# A nanobody against a ryanodine receptor domain

The starting design is a 122-residue nanobody directed at a ryanodine receptor (RyR) domain, and it has no reliably predicted position on that target. All structures and outcomes here are computed, and none is measured in an experiment.

Target sequence: MDTNERRAIFVYEGARLHATYLKCPVVPTPWDEREGDFKEQFVELISNLISGKRKFQDFEEAHDSWVKKYLEMGWRYGEKYDPANRIHPDLVPYEELDPREKVKDEVFLRLVEIAKDCIW

Starting nanobody: QVQLQESGGGLVQAGDSLRLSCTTSGSSFSLYAMGWFRQAPGEEREFGASISSGGSTYYADSVKGRFTISRDNAKNTVYLQMNSLKAEDTAVYYCAALGDFVDFPPLGSLYWGQGTQVTVSS

Co-folded model of the target and the binder:
Amino acid sequence: MDTNERRAIFVYEGARLHATYLKCPVVPTPWDEREGDFKEQFVELISNLISGKRKFQDFEEAHDSWVKKYLEMGWRYGEKYDPANRIHPDLVPYEELDPREKVKDEVFLRLVEIAKDCIW
Amino acid sequence: QVQLQESGGGLVQAGDSLRLSCTTSGSSFSLYAMGWFRQAPGEEREFGASISSGGSTYYADSVKGRFTISRDNAKNTVYLQMNSLKAEDTAVYYCAALGDFVDFPPLGSLYWGQGTQVTVSS
């Protein structure tokens, strides 16, 4: 298992643990249950964040951009997370977002920095 | 790393039908929401149709009733059946895939194919 994969697993499972602990509306499924193409995409994302090829500075703007993309692709707001039916509880403006979901973004980036510094 | 390949475009007459195909690379096609967008000369790219991983479809008003999106997960392919074509349907048609980072907003990414030209003459 290479360094990039170890770093991605650390970030993913750290974020999942945090979401589980806070009883967030959206809790990722275990890494070992994720599909190969998802894992590959996530490894690439983490690698790009660590190298600086991808940057992430304005959570409100990024969230609202994400909402626009998902609504255009047929996702809709719903209280209970149901990805098979394209229902997501975070499809609201950033100012209306559950505070537990807001803190996930900062925690995620902190996990990326830890992985960069401490995971080989 | 999702690569999308459109095919099936061409020149047709108004009133004709045409079927576009888009094949993805990779084993997780069934997990992507897939869509078709189009861009007419001098216009912004506009949404046409989408299909969820579970098969739910959604259409822009301009194509509703004439276009049908479908997917064949065994072939990693999404289709756009275009009936009753009009001159105003002339555009480059793009296949799109929405990456499965929905557990990690705002990390979702939209991937695009290279496009296929559809020209409808009157």

Numbering runs sequentially along each chain rather than following an antibody scheme. Mutations always fall in the nanobody, within its binding loops CDR1, CDR2 and CDR3. Each mutant is compared with the parent, the best design so far.

## CDR3 and its neighboring loops

Q: What happens with glutamate in place of Asp103, threonine in place of Pro105 and valine in place of Leu107, all in CDR3?

A: Predicted binding is weaker. Neither design settles on the target, so there are no contacts to explain the difference.

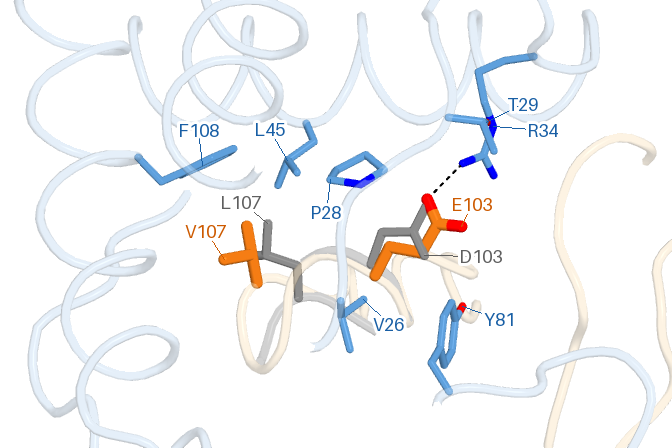
Glutamate in place of Asp103 and valine in place of Leu107, with target Pro28, Arg34 and Leu45; old side chains are gray, new ones orange and target residues blue. Each close-up shows one of several predicted models, with close polar atoms joined by dashes; the text counts only contacts that most of the models share.

Q: How about asparagine in place of Gly26 in CDR1, with threonine in place of Asp100 and proline in place of Ser109 in CDR3?

A: The combination is expected to hurt. It removes a charge and restricts the backbone, but with placement still uncertain, the cause is unknown.

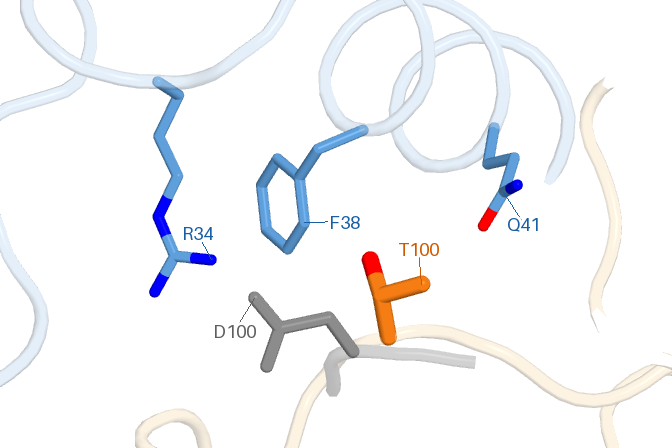
Threonine in place of Asp100, with target Arg34, Phe38 and Gln41.

Q: What comes of aspartate in place of Gly54 in CDR2, with tyrosine in place of Leu98 and glutamine in place of Asp103 in CDR3?

A: This is a predicted loss. Again no dependable interface emerges to explain it, and the starting design remains the parent.

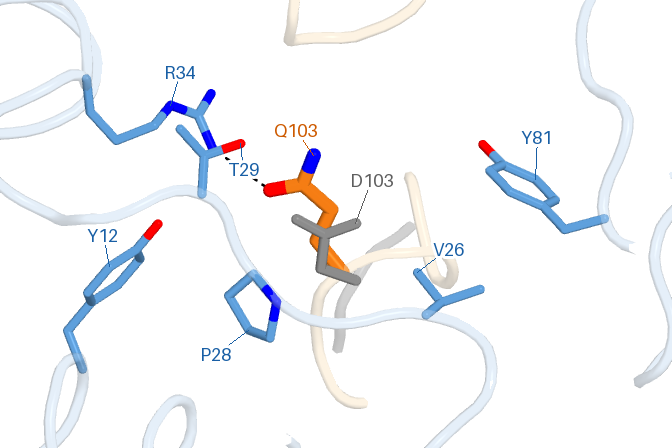
Glutamine in place of Asp103, with target Pro28, Thr29 and Arg34.

Q: What about histidine in place of Tyr32 in CDR1, with glutamate in place of Asp103 and phenylalanine in place of Gly108 in CDR3?

A: Predicted binding is much stronger, and all three mutations carry forward. The nanobody now has a defined position. Glu103 forms a salt bridge with target Arg34, hydrogen-bonds to Thr29 and rests against Pro28. Glutamate reaches farther than aspartate, which may suit this spot.

The new Phe108 lies against the target's helical Ser65, Trp66 and Lys69, supplying a nonpolar surface that glycine lacks, while its backbone hydrogen-bonds to target Arg54. His32 only grazes target Gln41. No single mutation can take the credit, and Glu103 also appears in an earlier losing mutant.

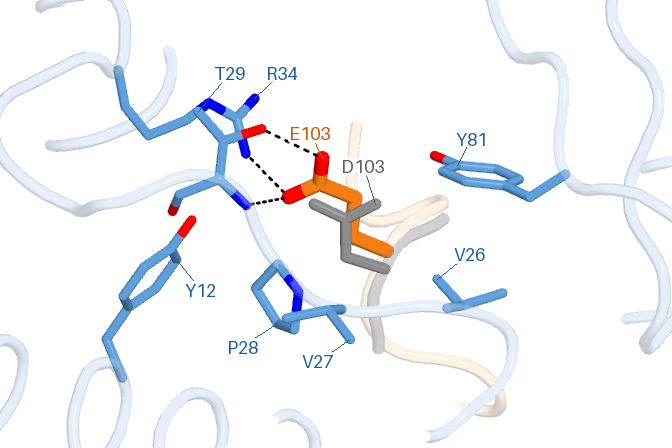
Glutamate in place of Asp103, with target Pro28, Thr29, Arg34 and Tyr81.

## The middle of CDR3

Q: How does this parent respond to tyrosine in place of Ser52 in CDR2 and arginine in place of Pro105 in CDR3?

A: Predicted binding is essentially unchanged, so neither is kept. Ser52 has no lasting contact, whereas Tyr52 hydrogen-bonds to target Trp75 and the Met73 backbone and leans on Arg86. Pro105 rests on target Trp66 and Asp90; arginine keeps those partners and adds salt bridges to Asp90 and Asp105, plus hydrogen bonds to His63 and the Glu101 backbone.

Meanwhile, the nanobody's Pro106 loses touch with target Trp66. That loss, or the cost of stripping water from polar groups, may offset the additions.

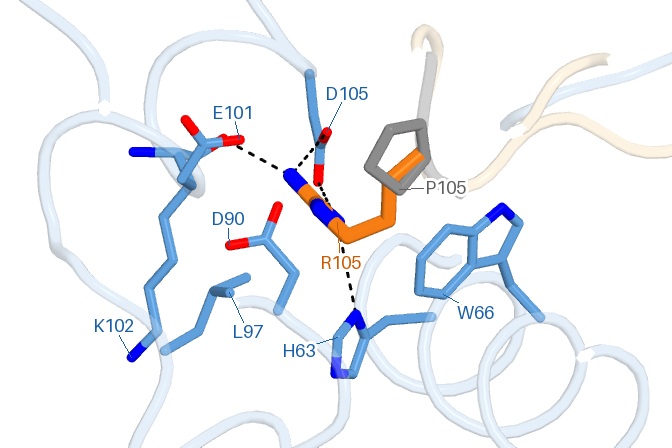
Arginine in place of Pro105, with target His63, Trp66, Asp90 and Asp105.

Q: What follows from histidine in place of Ser28 in CDR1 and isoleucine in place of Phe104 in CDR3?

A: A large predicted loss, with no settled binding position. In the parent, Ser28 makes no regular contact, but Phe104 nestles among the target's Tyr12, Pro28, Phe42 and Phe108. Smaller, branched isoleucine may fill this aromatic pocket poorly, though His28 could also contribute.

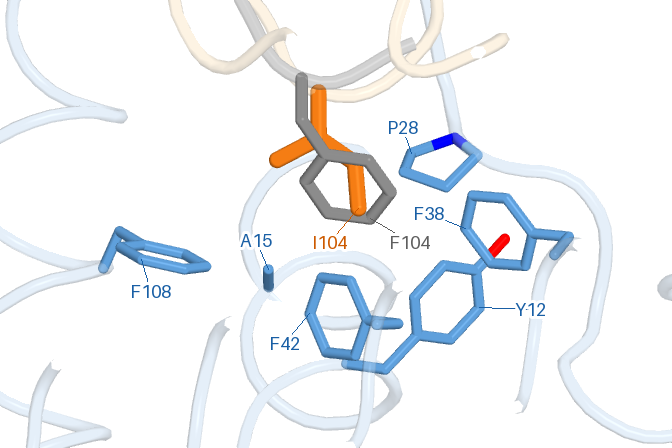
Isoleucine in place of Phe104, with target Tyr12, Pro28, Phe42 and Phe108.

Q: And tyrosine in place of His32, valine in place of Phe104 and tyrosine in place of Pro105?

A: These are computed to be strongly unfavorable, and the placement becomes unreliable. Valine offers the aromatic pocket still less than isoleucine does. However, restoring Tyr32 beside target Gln41 and replacing the proline against target Trp66 complicate that reading.

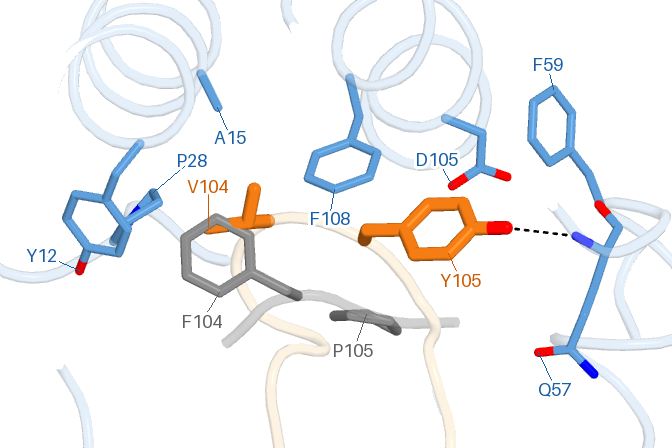
Valine in place of Phe104 and tyrosine in place of Pro105, with target Tyr12, Pro28, Phe59 and Asp105.

Q: What do tyrosine in place of Phe104 and isoleucine in place of Leu110, both in CDR3, do?

A: Predicted binding is sharply reduced, and no clear interface remains. Tyrosine keeps the ring but adds a hydroxyl, so the pocket may be selective for both shape and nonpolar character. Altering Leu110, which rests on target Lys69, could matter too.

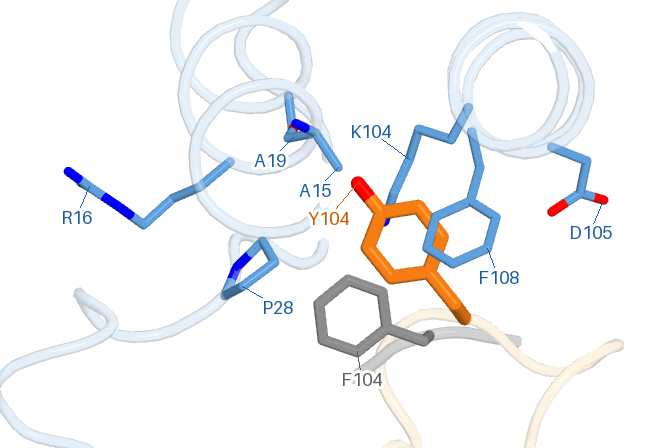
Tyrosine in place of Phe104, with target Ala15, Pro28 and Phe108.

Q: What is the effect of phenylalanine in place of Ser28 and, in CDR3, tyrosine in place of Val102?

A: The pair is expected to hurt badly, leaving the docking uncertain. The parent's Val102 sits against target Tyr70 and Trp75, with its backbone hydrogen-bonded to Tyr70 and His88. A bulky ring might push that backbone away from its partners, although Phe28 is not tested separately.

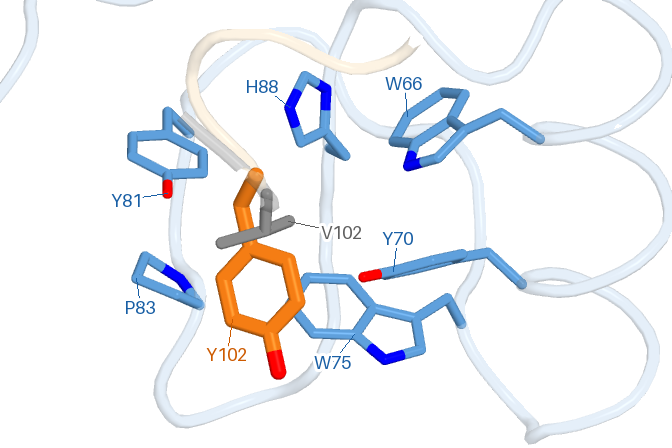
Tyrosine in place of Val102, with target Tyr70, Trp75 and His88.

Q: How does arginine in place of Pro105 fare alongside isoleucine in place of Pro106?

A: There is no appreciable predicted change, and the parent stays. Arg105 again pairs with target Asp90 and Asp105. Compared with proline, Ile106 gives up target His63 and Trp66 but reaches Phe59 and Phe108. Elsewhere, the nanobody gains some packing while its Leu98 and Val102 backbone lose contacts with target Tyr70. These exchanges may roughly cancel.

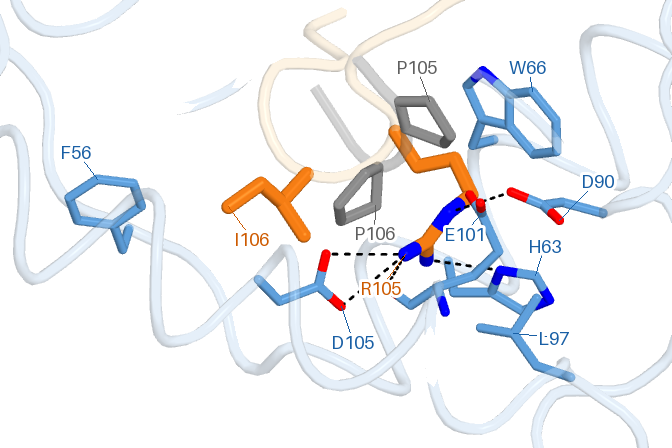
Arginine in place of Pro105 and isoleucine in place of Pro106, with target Phe56, Trp66, Asp90 and Asp105.

## The flanks of CDR3 and the shorter loops

Q: What happens with aspartate in place of Tyr59 in CDR2 and isoleucine in place of the nanobody's Phe108?

A: Predicted binding is far weaker, with no trustworthy placement. Isoleucine may be unable to reproduce the ring's broad contact with target Ser65, Trp66 and Lys69. Tyr59 does not consistently touch the target, though it could support the nanobody's fold.

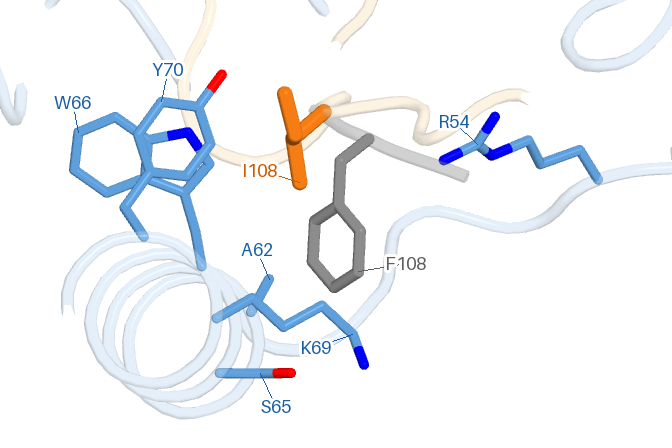
Isoleucine in place of the nanobody's Phe108, with target Ser65, Trp66 and Lys69.

Q: How about tyrosine in place of Leu98 and glycine in place of Ser109, near opposite ends of CDR3?

A: The result is a steep predicted loss and an unresolved interface. Leu98 fits against target Tyr70 and Met73, where tyrosine may be too large. Glycine removes the side chain of Ser109, a hydrogen-bond partner of target Arg54, and may loosen the loop.

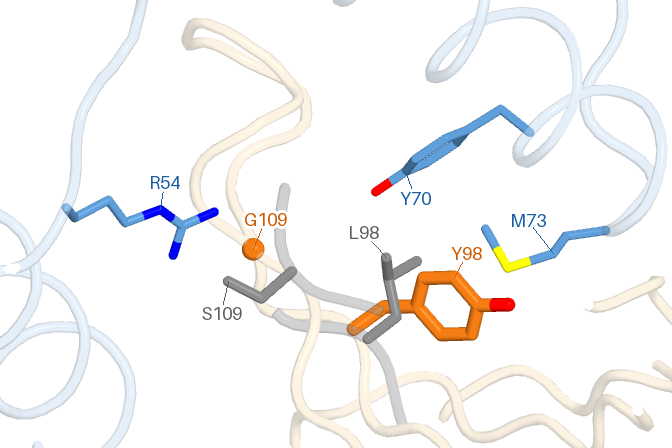
Tyrosine in place of Leu98 and glycine in place of Ser109, with target Arg54, Tyr70 and Met73.

Q: What about histidine in place of Tyr59, aspartate in place of Phe104 and phenylalanine in place of Leu110?

A: The set is computed to be highly unfavorable, and the nanobody's position is again unclear. Burying a charge in the target's aromatic pocket would be costly. Every Phe104 replacement so far accompanies a large loss, which suggests that it matters, though each comes with other mutations.

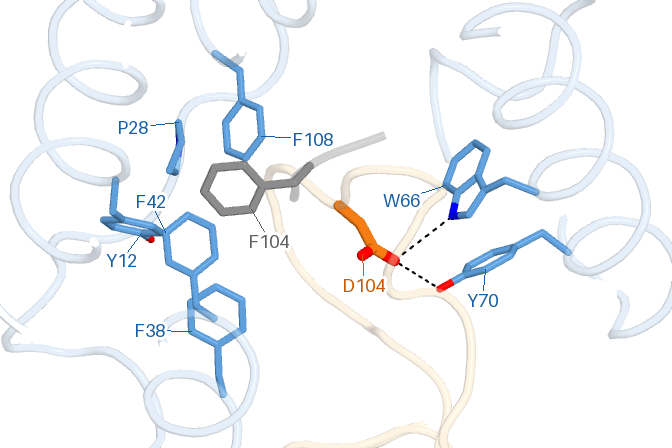
Aspartate in place of Phe104, with target Tyr12, Pro28, Phe42 and Phe108.

Q: What comes of aspartate in place of Gly35 in CDR1, lysine in place of Tyr58 in CDR2 and methionine in place of Glu103?

A: Predicted binding is greatly reduced, without a stable placement. Methionine cannot make glutamate's salt bridge to target Arg34. Lysine puts a positive charge where Tyr58 meets target Arg86, and aspartate adds bulk and charge where Gly35 skims target Met73. Any of these could be responsible.

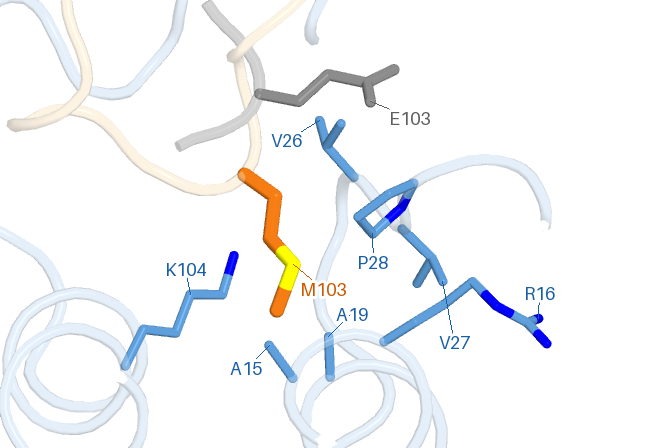
Methionine in place of Glu103, with target Val26, Val27 and Pro28.

Q: And asparagine in place of Tyr59, with isoleucine in place of the nanobody's Phe108?

A: This is expected to hurt severely, and the docking is uncertain. With neutral asparagine faring like aspartate, charge at position 59 seems an unlikely explanation. Losing the ring against target Trp66 is plausible, but both mutants also lose Tyr59.

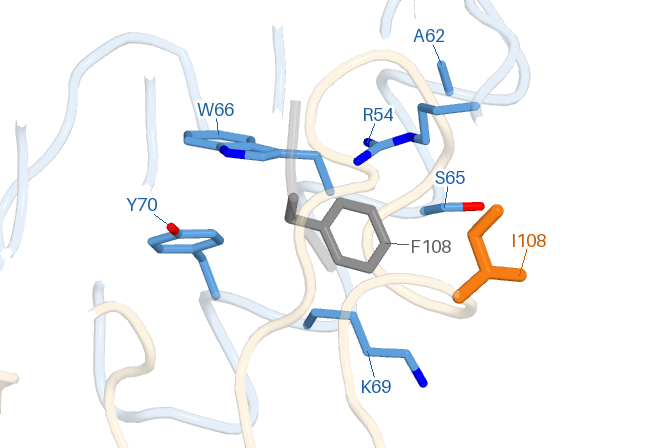
Isoleucine in place of the nanobody's Phe108, laid onto the parent's pose, with target Ser65, Trp66 and Lys69.

Q: What do proline in place of Val102 and arginine in place of Pro105 do together?

A: They give a large predicted gain, and both enter the parent. Pro102 retains valine's packing with target Tyr70 and Trp75 and its backbone hydrogen bond to His88. It loses the bond to Tyr70 but reaches Tyr81. Arg105 again bridges target Asp90 and Asp105, while Glu103 trades its hydrogen bonds with target Thr29 for bonding to Tyr81.

Since both earlier Arg105 mutants are neutral, proline may be the difference, perhaps by holding the loop in a suitable shape. It is never tested alone, so the benefit belongs to the pair.

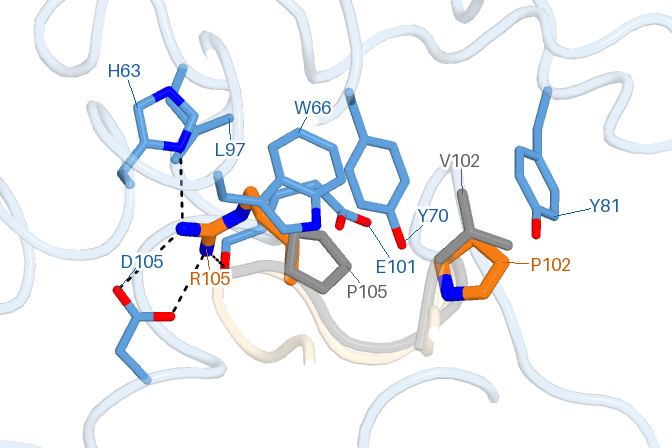
Proline in place of Val102 and arginine in place of Pro105, with target Trp66, Tyr70, Tyr81 and Asp105.

Q: How does this parent respond to valine in place of Ala33 in CDR1 and valine in place of Ser109?

A: Predicted binding is weaker, and neither is kept. Ala33 sits snugly on target Met73, which Val33 only brushes, and Val109 loses serine's hydrogen bond to target Arg54. The nanobody's Ser27 and Ser28 also lose hydrogen bonds to target Asp37, as does its Ser50 to the target's Glu72 backbone, suggesting a shift across the interface.

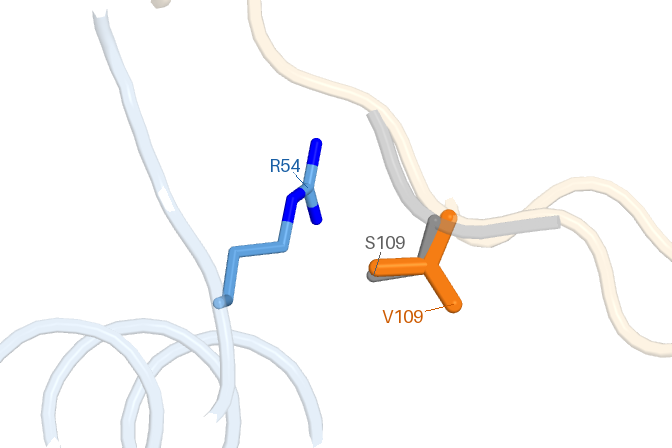
Valine in place of Ser109, with target Arg54.

## What this target wants

The best design overall carries His32, Pro102, Glu103, Arg105 and Phe108. It has a confidently modelled interface and much stronger predicted binding than the start.

Final nanobody: QVQLQESGGGLVQAGDSLRLSCTTSGSSFSLHAMGWFRQAPGEEREFGASISSGGSTYYADSVKGRFTISRDNAKNTVYLQMNSLKAEDTAVYYCAALGDFPEFRPLFSLYWGQGTQVTVSS

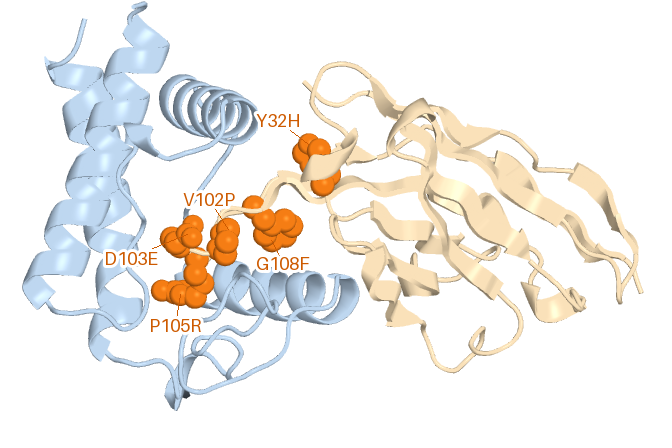
The whole final complex, with the target pale blue, the nanobody pale orange and side chains that differ from the start as orange spheres.

The predictions favor an interface carried by CDR3, with phenylalanine at 104 in the target's aromatic pocket and at 108 against target Trp66 and Lys69. The nanobody's Phe101 and Leu107 add nonpolar packing around target Leu45. For charges, they favor Glu103 facing target Arg34, and Arg105 facing target Asp90 and Asp105 when accompanied by compact, rigid Pro102.

At the edges, the preferred design keeps leucine at 98 and small alanine at 33 against target Met73, with polar His32 and Ser109 hydrogen-bonding to target Gln41 and Arg54.

The predictions discourage replacing Phe104 or the nanobody's Phe108, putting bulky rings at 98 or 102, and removing the charge at 103 or the hydroxyl at 109. Each preference is inferred from combined mutations, and extra contacts alone do not guarantee a predicted gain.